# Reading a nanobody interface on a Dickeya GIY-YIG protein

The target is a GIY-YIG domain-containing protein from Dickeya, and the sequence may represent just one domain.

Target sequence: MCKKAKFQPWINLTKRQDIAEKHLQGVYMIAMGDTAPADCHITNKSIIYIGETTNQTLGKRIRQFAVSAFNEKPGHSGGNTFRKNNKEEFGNVPETMLWVSVCPIPIDGICASAYIRYLERRQILKFVRAHDKLPRCNRK

The binder is a nanobody, with both chains numbered sequentially rather than by an antibody scheme.

Starting nanobody: DVQLQASGGGSVQAGGSLRLSCVASQNIIDFLVMGWYRQVPGSQRERVALIASSHPNYAGSVEGRFTISRDNAKNSIYLQMNNLKPEDSAVYYCRALNVNAYWGQGTQVTVSS

Here is the predicted structure of the unmutated complex.
């Protein structure tokens, strides 16, 4: 039986060094707004990206998102999509308007990688079932 | 579904002012971005002003003359247009963005020399 993903309280993306358990792998989500979203529910409409990492830490992957989103470094596909959307549709919002929540997965090996990828896909499916669309910065 | 009702267009002399309003049928807090676009016949719609939460962004051609604002309690955004020029003449469209993009019907702005 699949267990419910436990997302941590939102942290502003500029404070990503304060993410608890950022040395682990897992799933994360990015939201946009002046303040943190009211809840960590995966169907929150302010969520613009759902991602995972199975070969890097959450801290490292989220930094790559931030650098791709706000600098011209092409290391993160979701960050690249955000950068494009920010110029075209969001109005060049600053990094202080982005929020991150992580779901660290403290298990190792091939089973952990498979589980994390399954979990990320399950979260995206929940979002799509609620809204009939991917988050704005997810391409798949 | 989401309805956007734009109003406030009209005719003014160059140097005049107009204020556009856009009222949404649901809470505008649910949108990532709202804004105004404009179109002259034969051209593509162009971005005029966007607002993400309280963060505004303007096209260079209107910066300093136009001000976008939002009022969550009235489910509305506004575009205050000052020092209007003939080249500002266009149909102005309200847009709201969440997982989908929604457009209002246009409101005509005509600026005479």

The target's site combines helical residues (E88, E89, F90, M97, F127, H131), strand residues (M32, I48) and loops (D34, K45, S46, G91 to P94, K133, R136).

Every structure and binding verdict here comes from computation, with no experiment behind it. Each candidate is compared with the parent, the best design so far. Replacements always belong to the binder.

## 1. V99Y and N100K

Problem: Could you check whether V99Y with N100K gives the target a stronger predicted partner?

Solution: No, a far weaker one. In the parent's CDR3, V99 rests against the target's F127, H131 and K133, and N100 also touches K133. The candidate cannot be placed reliably. Tyrosine may crowd this patch, or lysine may repel K133.

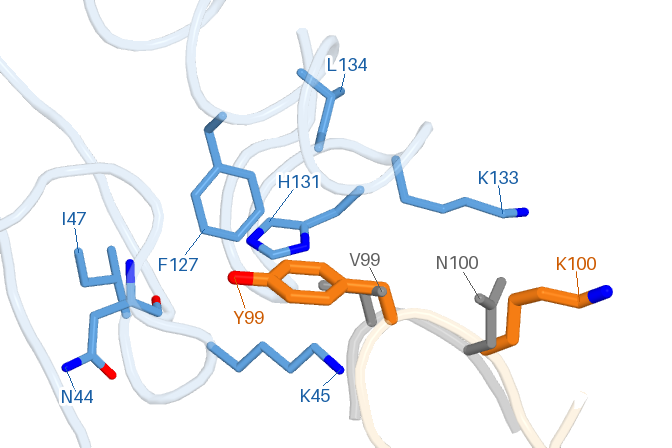
V99Y and N100K overlaid on the parent's pose near F127, H131 and K133, with old side chains gray, new ones orange and target residues blue. These views use one predicted model apiece and draw its polar contacts as dashes; the text counts only contacts that most of the models share.

## 2. L50E and L97K

Problem: True or false: L50E with L97K is predicted to favor binding.

Solution: False; it strongly disfavors binding. L50 in CDR2 lies against the target's E89, while L97 in CDR3 contacts E89, F90 and R136. No dependable pose emerges. Each new charge would approach a like charge, and losing two greasy side chains probably costs packing too.

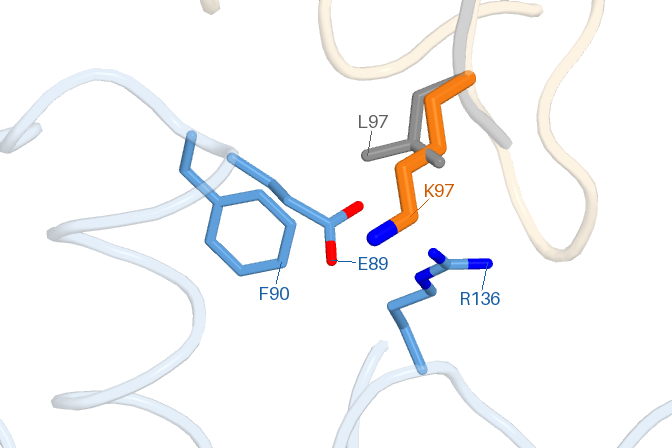
L97K overlaid on the parent's pose beside the target's E89, F90 and R136.

## 3. L50Y and S53F

Problem: Is any binding benefit expected from L50Y with S53F?

Solution: None. The pair is a predicted liability. Y50 trades the target's E89 for F90 and G91. Nearby in CDR2, F53 meets the target's M32, G33 and M97 but gives up serine's hydrogen bond to the D34 backbone. The aromatic packing and new contacts elsewhere apparently fail to compensate.

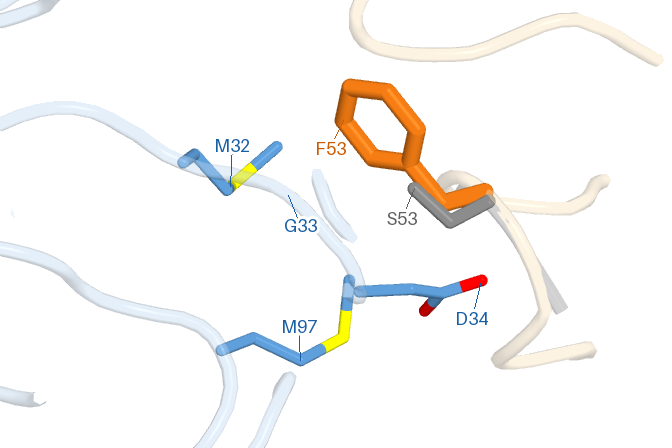
S53F beside the target's M32, G33, D34 and M97.

## 4. L32K and R95T

Problem: Does the L32K, R95T candidate outperform the parent in modelled binding?

Solution: No, it underperforms badly. L32 in CDR1 normally nestles against the target's M32, S46 and I48, and R95 in CDR3 forms a salt bridge with E89. The candidate's placement is uncertain. Putting charge on a largely hydrophobic patch could hurt, as could removing the salt bridge.

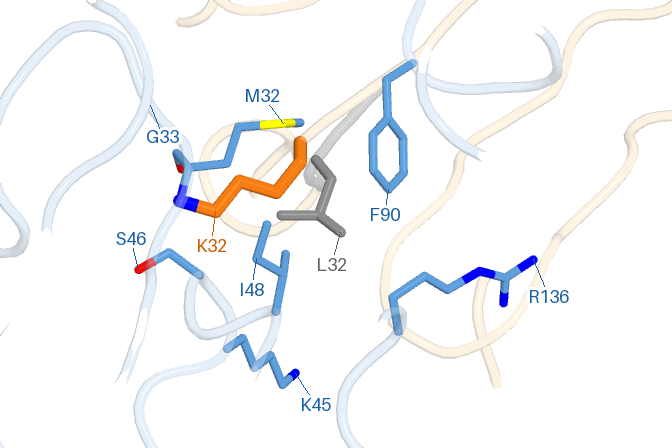
L32K overlaid on the parent's pose near the target's M32, S46 and I48.

## 5. I29S and S53R

Problem: What's the predicted binding verdict on I29S with S53R?

Solution: Favorable: stronger binding, and this candidate becomes the parent. Position 29 in CDR1 has no consistent target contact before or after. R53 loses serine's bond to the D34 backbone, but lies along the target's G33, D34 and M97 and hydrogen-bonds to S46. Its reach may help, though an indirect effect of S29 remains possible.

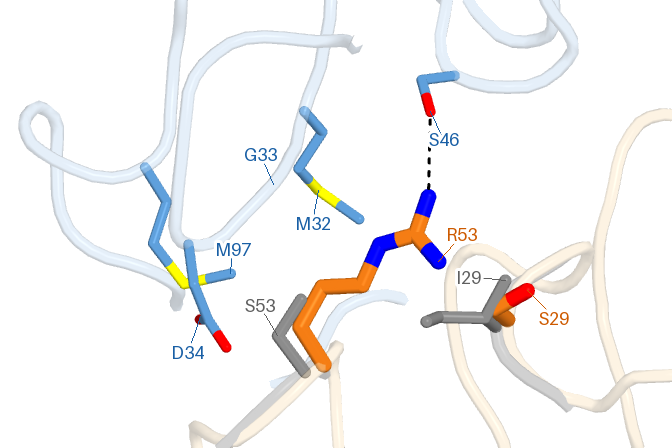
S53R and I29S, shown with the target's M32, G33, D34, S46 and M97.

## 6. N98D and A101T

Problem: Is N98D with A101T expected to be deleterious to binding?

Solution: No; it is advantageous in the model, and both replacements are kept. These CDR3 positions previously only grazed the target's R136. Now D98 bonds to it through the backbone, T101 adds a hydrogen bond, and the binder's N100 backbone joins in. R95 exchanges its E89 salt bridge for a backbone bond and no longer crowds R136 with positive charge. This polar network plausibly explains the gain.

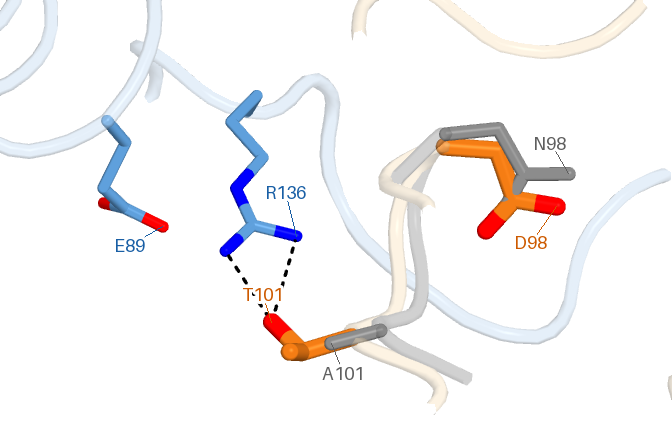
N98D and A101T with the target's E89 and R136.

## 7. S54G and D98G

Problem: Would S54G with D98G give the target a stronger predicted partner?

Solution: No, an equivalent one, so the parent stays. G54 in CDR2 loses serine's side-chain bond to the target's D34 but keeps the backbone bond. G98 likewise keeps its backbone bond to R136, and the binder's V99 gains contact with K45. The main chain seems to do much of the work here.

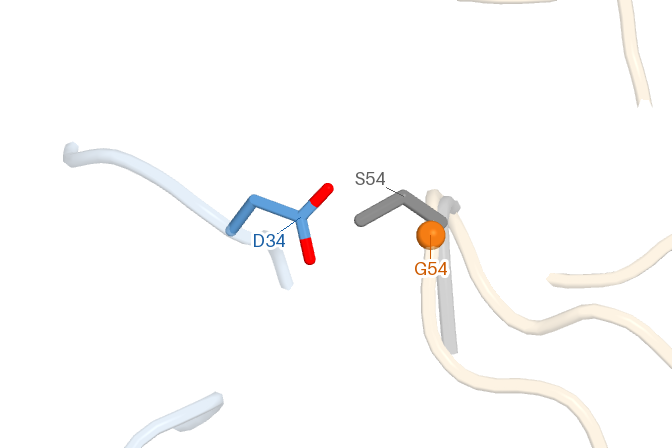
S54G beside the target's D34.

## 8. L32I and N57I

Problem: True or false: L32I with N57I should favor binding in the model.

Solution: False; it disfavors binding greatly. I32 retains the target's M32 and S46 but misses I48. In CDR2, I57 still touches the target's G91, yet cannot make asparagine's hydrogen bond to its backbone. The binder's V33 also loses F90. Altered branching, lost polarity or both may be responsible.

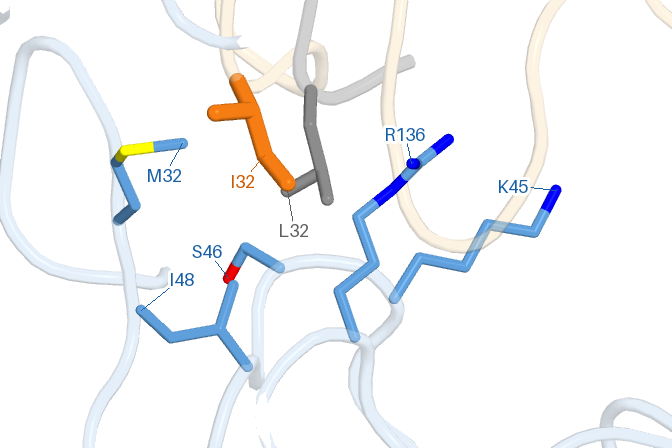
L32I among the target's M32, K45, S46, I48 and R136.

## 9. R53S and N100T

Problem: Does R53S with N100T bring any predicted binding benefit?

Solution: No benefit, no harm, and neither is adopted. S53 returns to the target's D34, surrendering arginine's contacts with M32, G33, S46 and M97. T100 merely brushes K133 and R136, which asparagine engaged. The contacts don't explain the tie, but it cautions against crediting arginine alone for candidate 5.

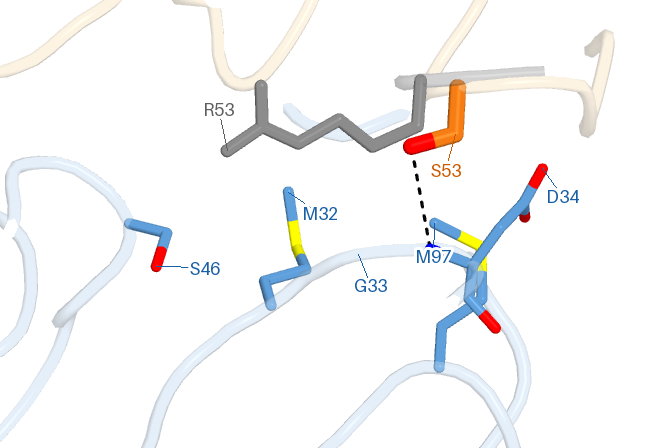
R53S with the target's M32, G33, D34, S46 and M97.

## 10. A52I and R95Y

Problem: Is the A52I, R95Y candidate computed to outperform the parent at binding?

Solution: No, it underperforms by a wide margin. In CDR2, I52 presses on the target's M32, F90, V93 and M97, where alanine made only faint contacts. Y95 loses arginine's bond to the E89 backbone, and the binder's L97 and D98 lose contacts with E89 and R136, respectively. Added bulk may be displacing CDR3.

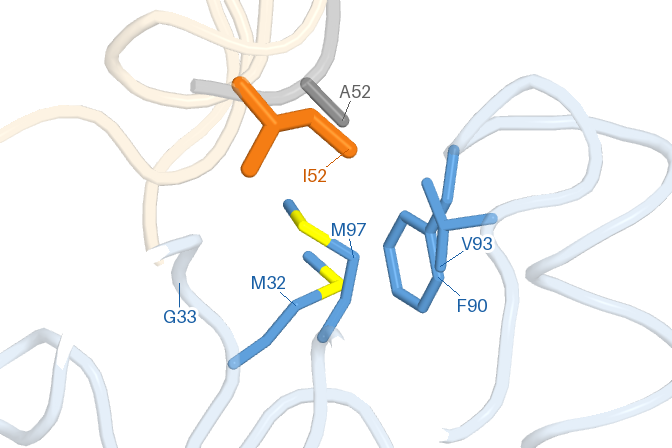
A52I among the target's M32, G33, F90, V93 and M97.

## 11. R53G and P56K

Problem: What's the verdict on modelled binding for R53G with P56K?

Solution: Favorable: stronger binding, making this the new parent. G53 sheds arginine's hydrogen bonds and only skims the target's D34 and M97. Position 56 holds no lasting contact as either proline or lysine, while the binder's H55 gains packing against N92. Adding glycine and removing proline may let CDR2 settle better, although the contacts alone say little.

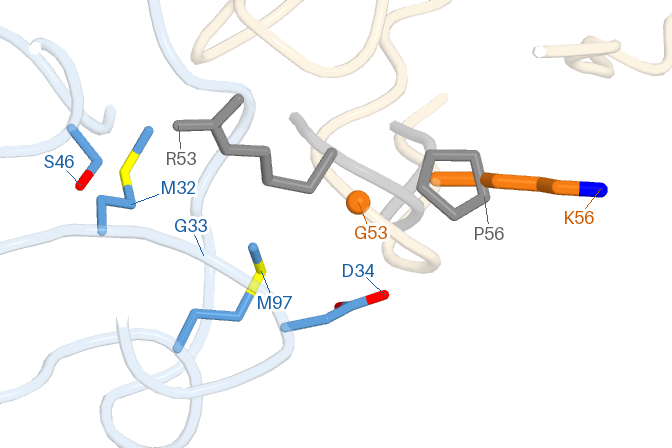
R53G and P56K, shown with the target's M32, G33, D34, S46 and M97.

## 12. V33T and N100G

Problem: Is V33T with N100G deleterious to predicted binding?

Solution: No, it is neutral, and the parent stands. Threonine resembles valine in shape and preserves this CDR1 contact with the target's F90. G100 loses contact with K133 but retains the backbone bond to R136, suggesting that the asparagine side chain is dispensable.

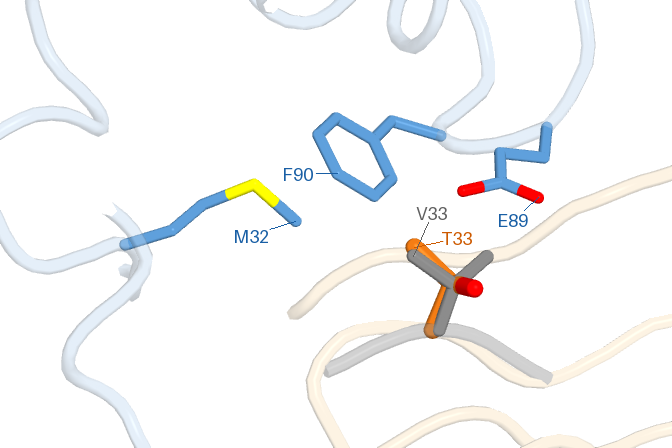
V33T beside the target's M32, E89 and F90.

## 13. R95I and N100F

Problem: Can you work out whether R95I with N100F makes a stronger predicted partner?

Solution: No, a weaker one. I95 abandons the target's E89, which arginine both touched and hydrogen-bonded. F100 adds contact with D132 while keeping K133 and R136, but the binder's L32 loses R136 and H55 loses M97. All three candidates replacing R95 fare worse, suggesting its long polar side chain matters, though each carries a second change.

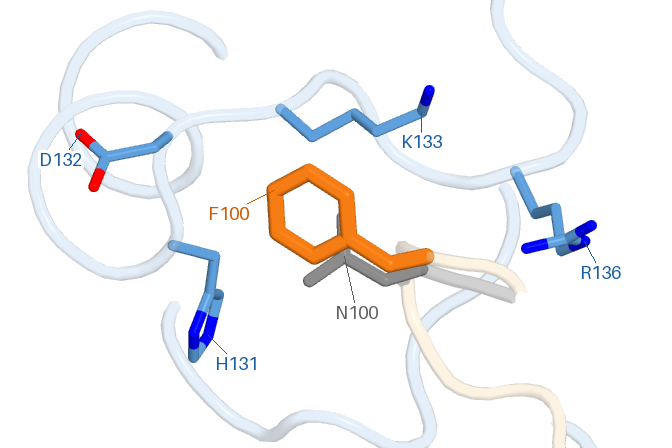
N100F near the target's H131, D132, K133 and R136.

## 14. A52K and H55T

Problem: True or false: the model favors binding with A52K and H55T.

Solution: False; binding is heavily disfavored. K52 adds the target's G33 to alanine's M97 contact. T55 keeps V93 and P94, but loses histidine's bonds to the G91 and N92 backbones and its contact with M97. The binder's S54 also loses both bonds to D34. CDR2 appears to slip, through crowding at 52, loss of the ring at 55, or both.

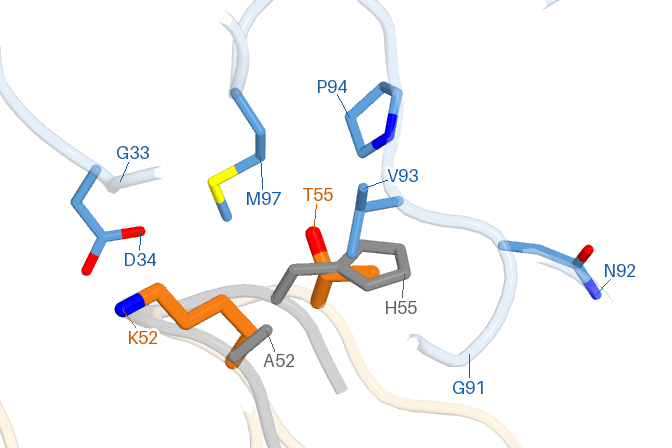
H55T and A52K with the target's D34, G91, N92, V93, P94 and M97.

## 15. L97D and D98Q

Problem: Any computed binding benefit from L97D with D98Q?

Solution: None. They are a liability in the model. D97 gains a salt bridge with the target's R136, but sits near negative E89 and forfeits leucine's packing, including F90. Q98 keeps its backbone bond to R136 yet loses the K45 salt bridge that D98 makes in this parent. Moving the negative charge one position appears to be a poor trade.

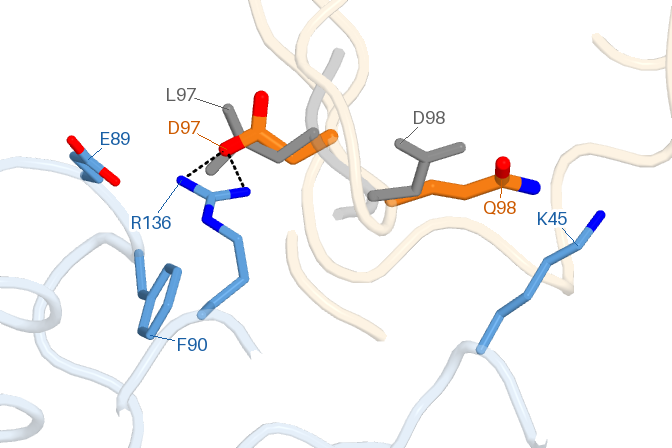
L97D and D98Q near the target's K45, E89, F90 and R136.

## 16. G53R and S54T

Problem: Does the G53R, S54T candidate beat the parent in predicted binding?

Solution: No, it underperforms. R53 regains packing against the target's G33, D34 and M97, without the earlier S46 bond. T54 preserves both D34 hydrogen bonds and adds packing, while the binder's L32 loses R136. The contacts offer no clear explanation; perhaps this loop now accommodates bulk poorly.

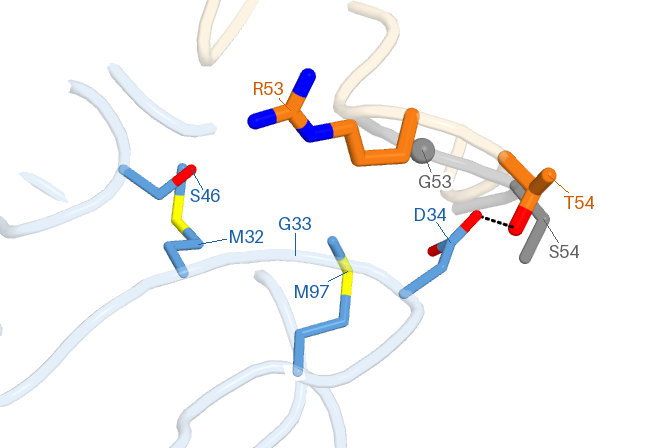
G53R and S54T with the target's M32, G33, D34, S46 and M97.

## 17. V33T and L97I

Problem: What binding verdict is predicted for V33T with L97I?

Solution: Indifferent: no real change, so the parent remains. T33 still touches the target's F90 and adds a bond to its backbone. I97 reproduces leucine's contacts with E89, F90 and R136. The binder's N57 loses its G91 bond and H55 its N92 packing, possibly offsetting the new bond.

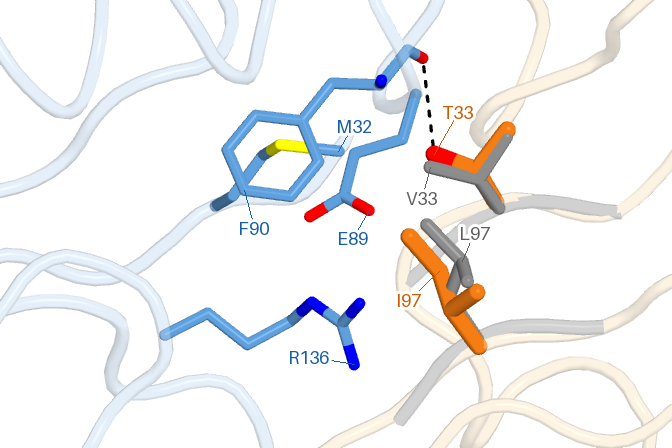
L97I and V33T beside the target's M32, E89, F90 and R136.

## 18. V33I and N100Q

Problem: Is V33I with N100Q predicted to be deleterious to binding?

Solution: Yes, deleterious. I33 reaches the target's M32 as well as F90, and Q100 adds a bond to the H131 backbone. However, the binder's L32 loses I48 and R136, and L50 loses G91. The larger side chains may gain their contacts at their neighbors' expense.

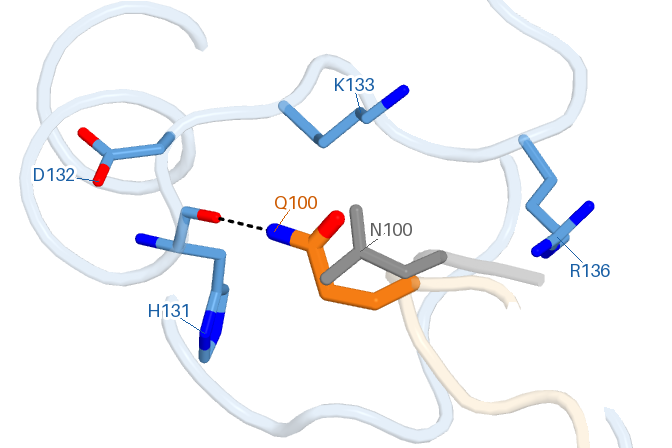
N100Q near the target's H131, D132, K133 and R136.

## What this target wants from a binder

The best design is candidate 11, carrying I29S, S53G, P56K, N98D and A101T relative to the start. It is predicted to bind far better, with a confidently modelled interface.

Final nanobody: DVQLQASGGGSVQAGGSLRLSCVASQNISDFLVMGWYRQVPGSQRERVALIAGSHKNYAGSVEGRFTISRDNAKNSIYLQMNNLKPEDSAVYYCRALDVNTYWGQGTQVTVSS

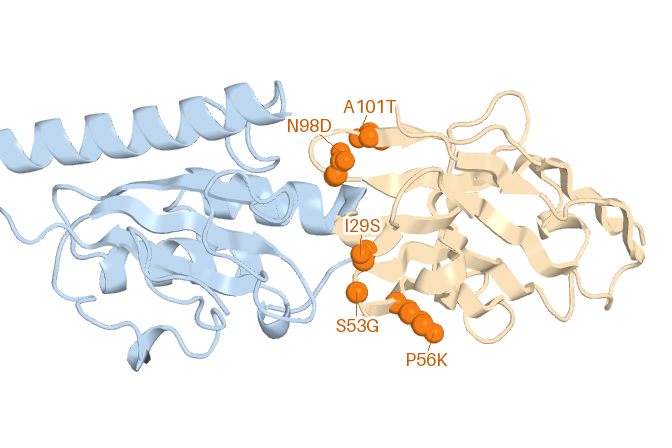
The final complex, with the target pale blue, the binder pale orange and side chains differing from the start as orange spheres.

Because replacements come in pairs, single-position preferences are inferences. In CDR1, the predictions favor leucine at 32 against the target's M32 and I48, and valine or threonine at 33 against F90. In CDR2, they favor keeping L50, small residues at 52 to 54 near the target's D34 and M97, and H55 and N57 to hydrogen-bond the backbone around G91. Glycine at 53 is favored together with K56.

In CDR3, they favor R95 facing the target's E89, leucine or isoleucine at 97, and V99 against F127 and H131. D98 and T101 suit the positive K45 and R136, while position 100 tolerates small residues.

The predictions discourage charge at 32, 50 or 97, larger side chains at 33, 52, 99 or 100, and removing R95 or H55. They favor preserving these packing contacts and backbone bonds over adding bulk for extra contacts.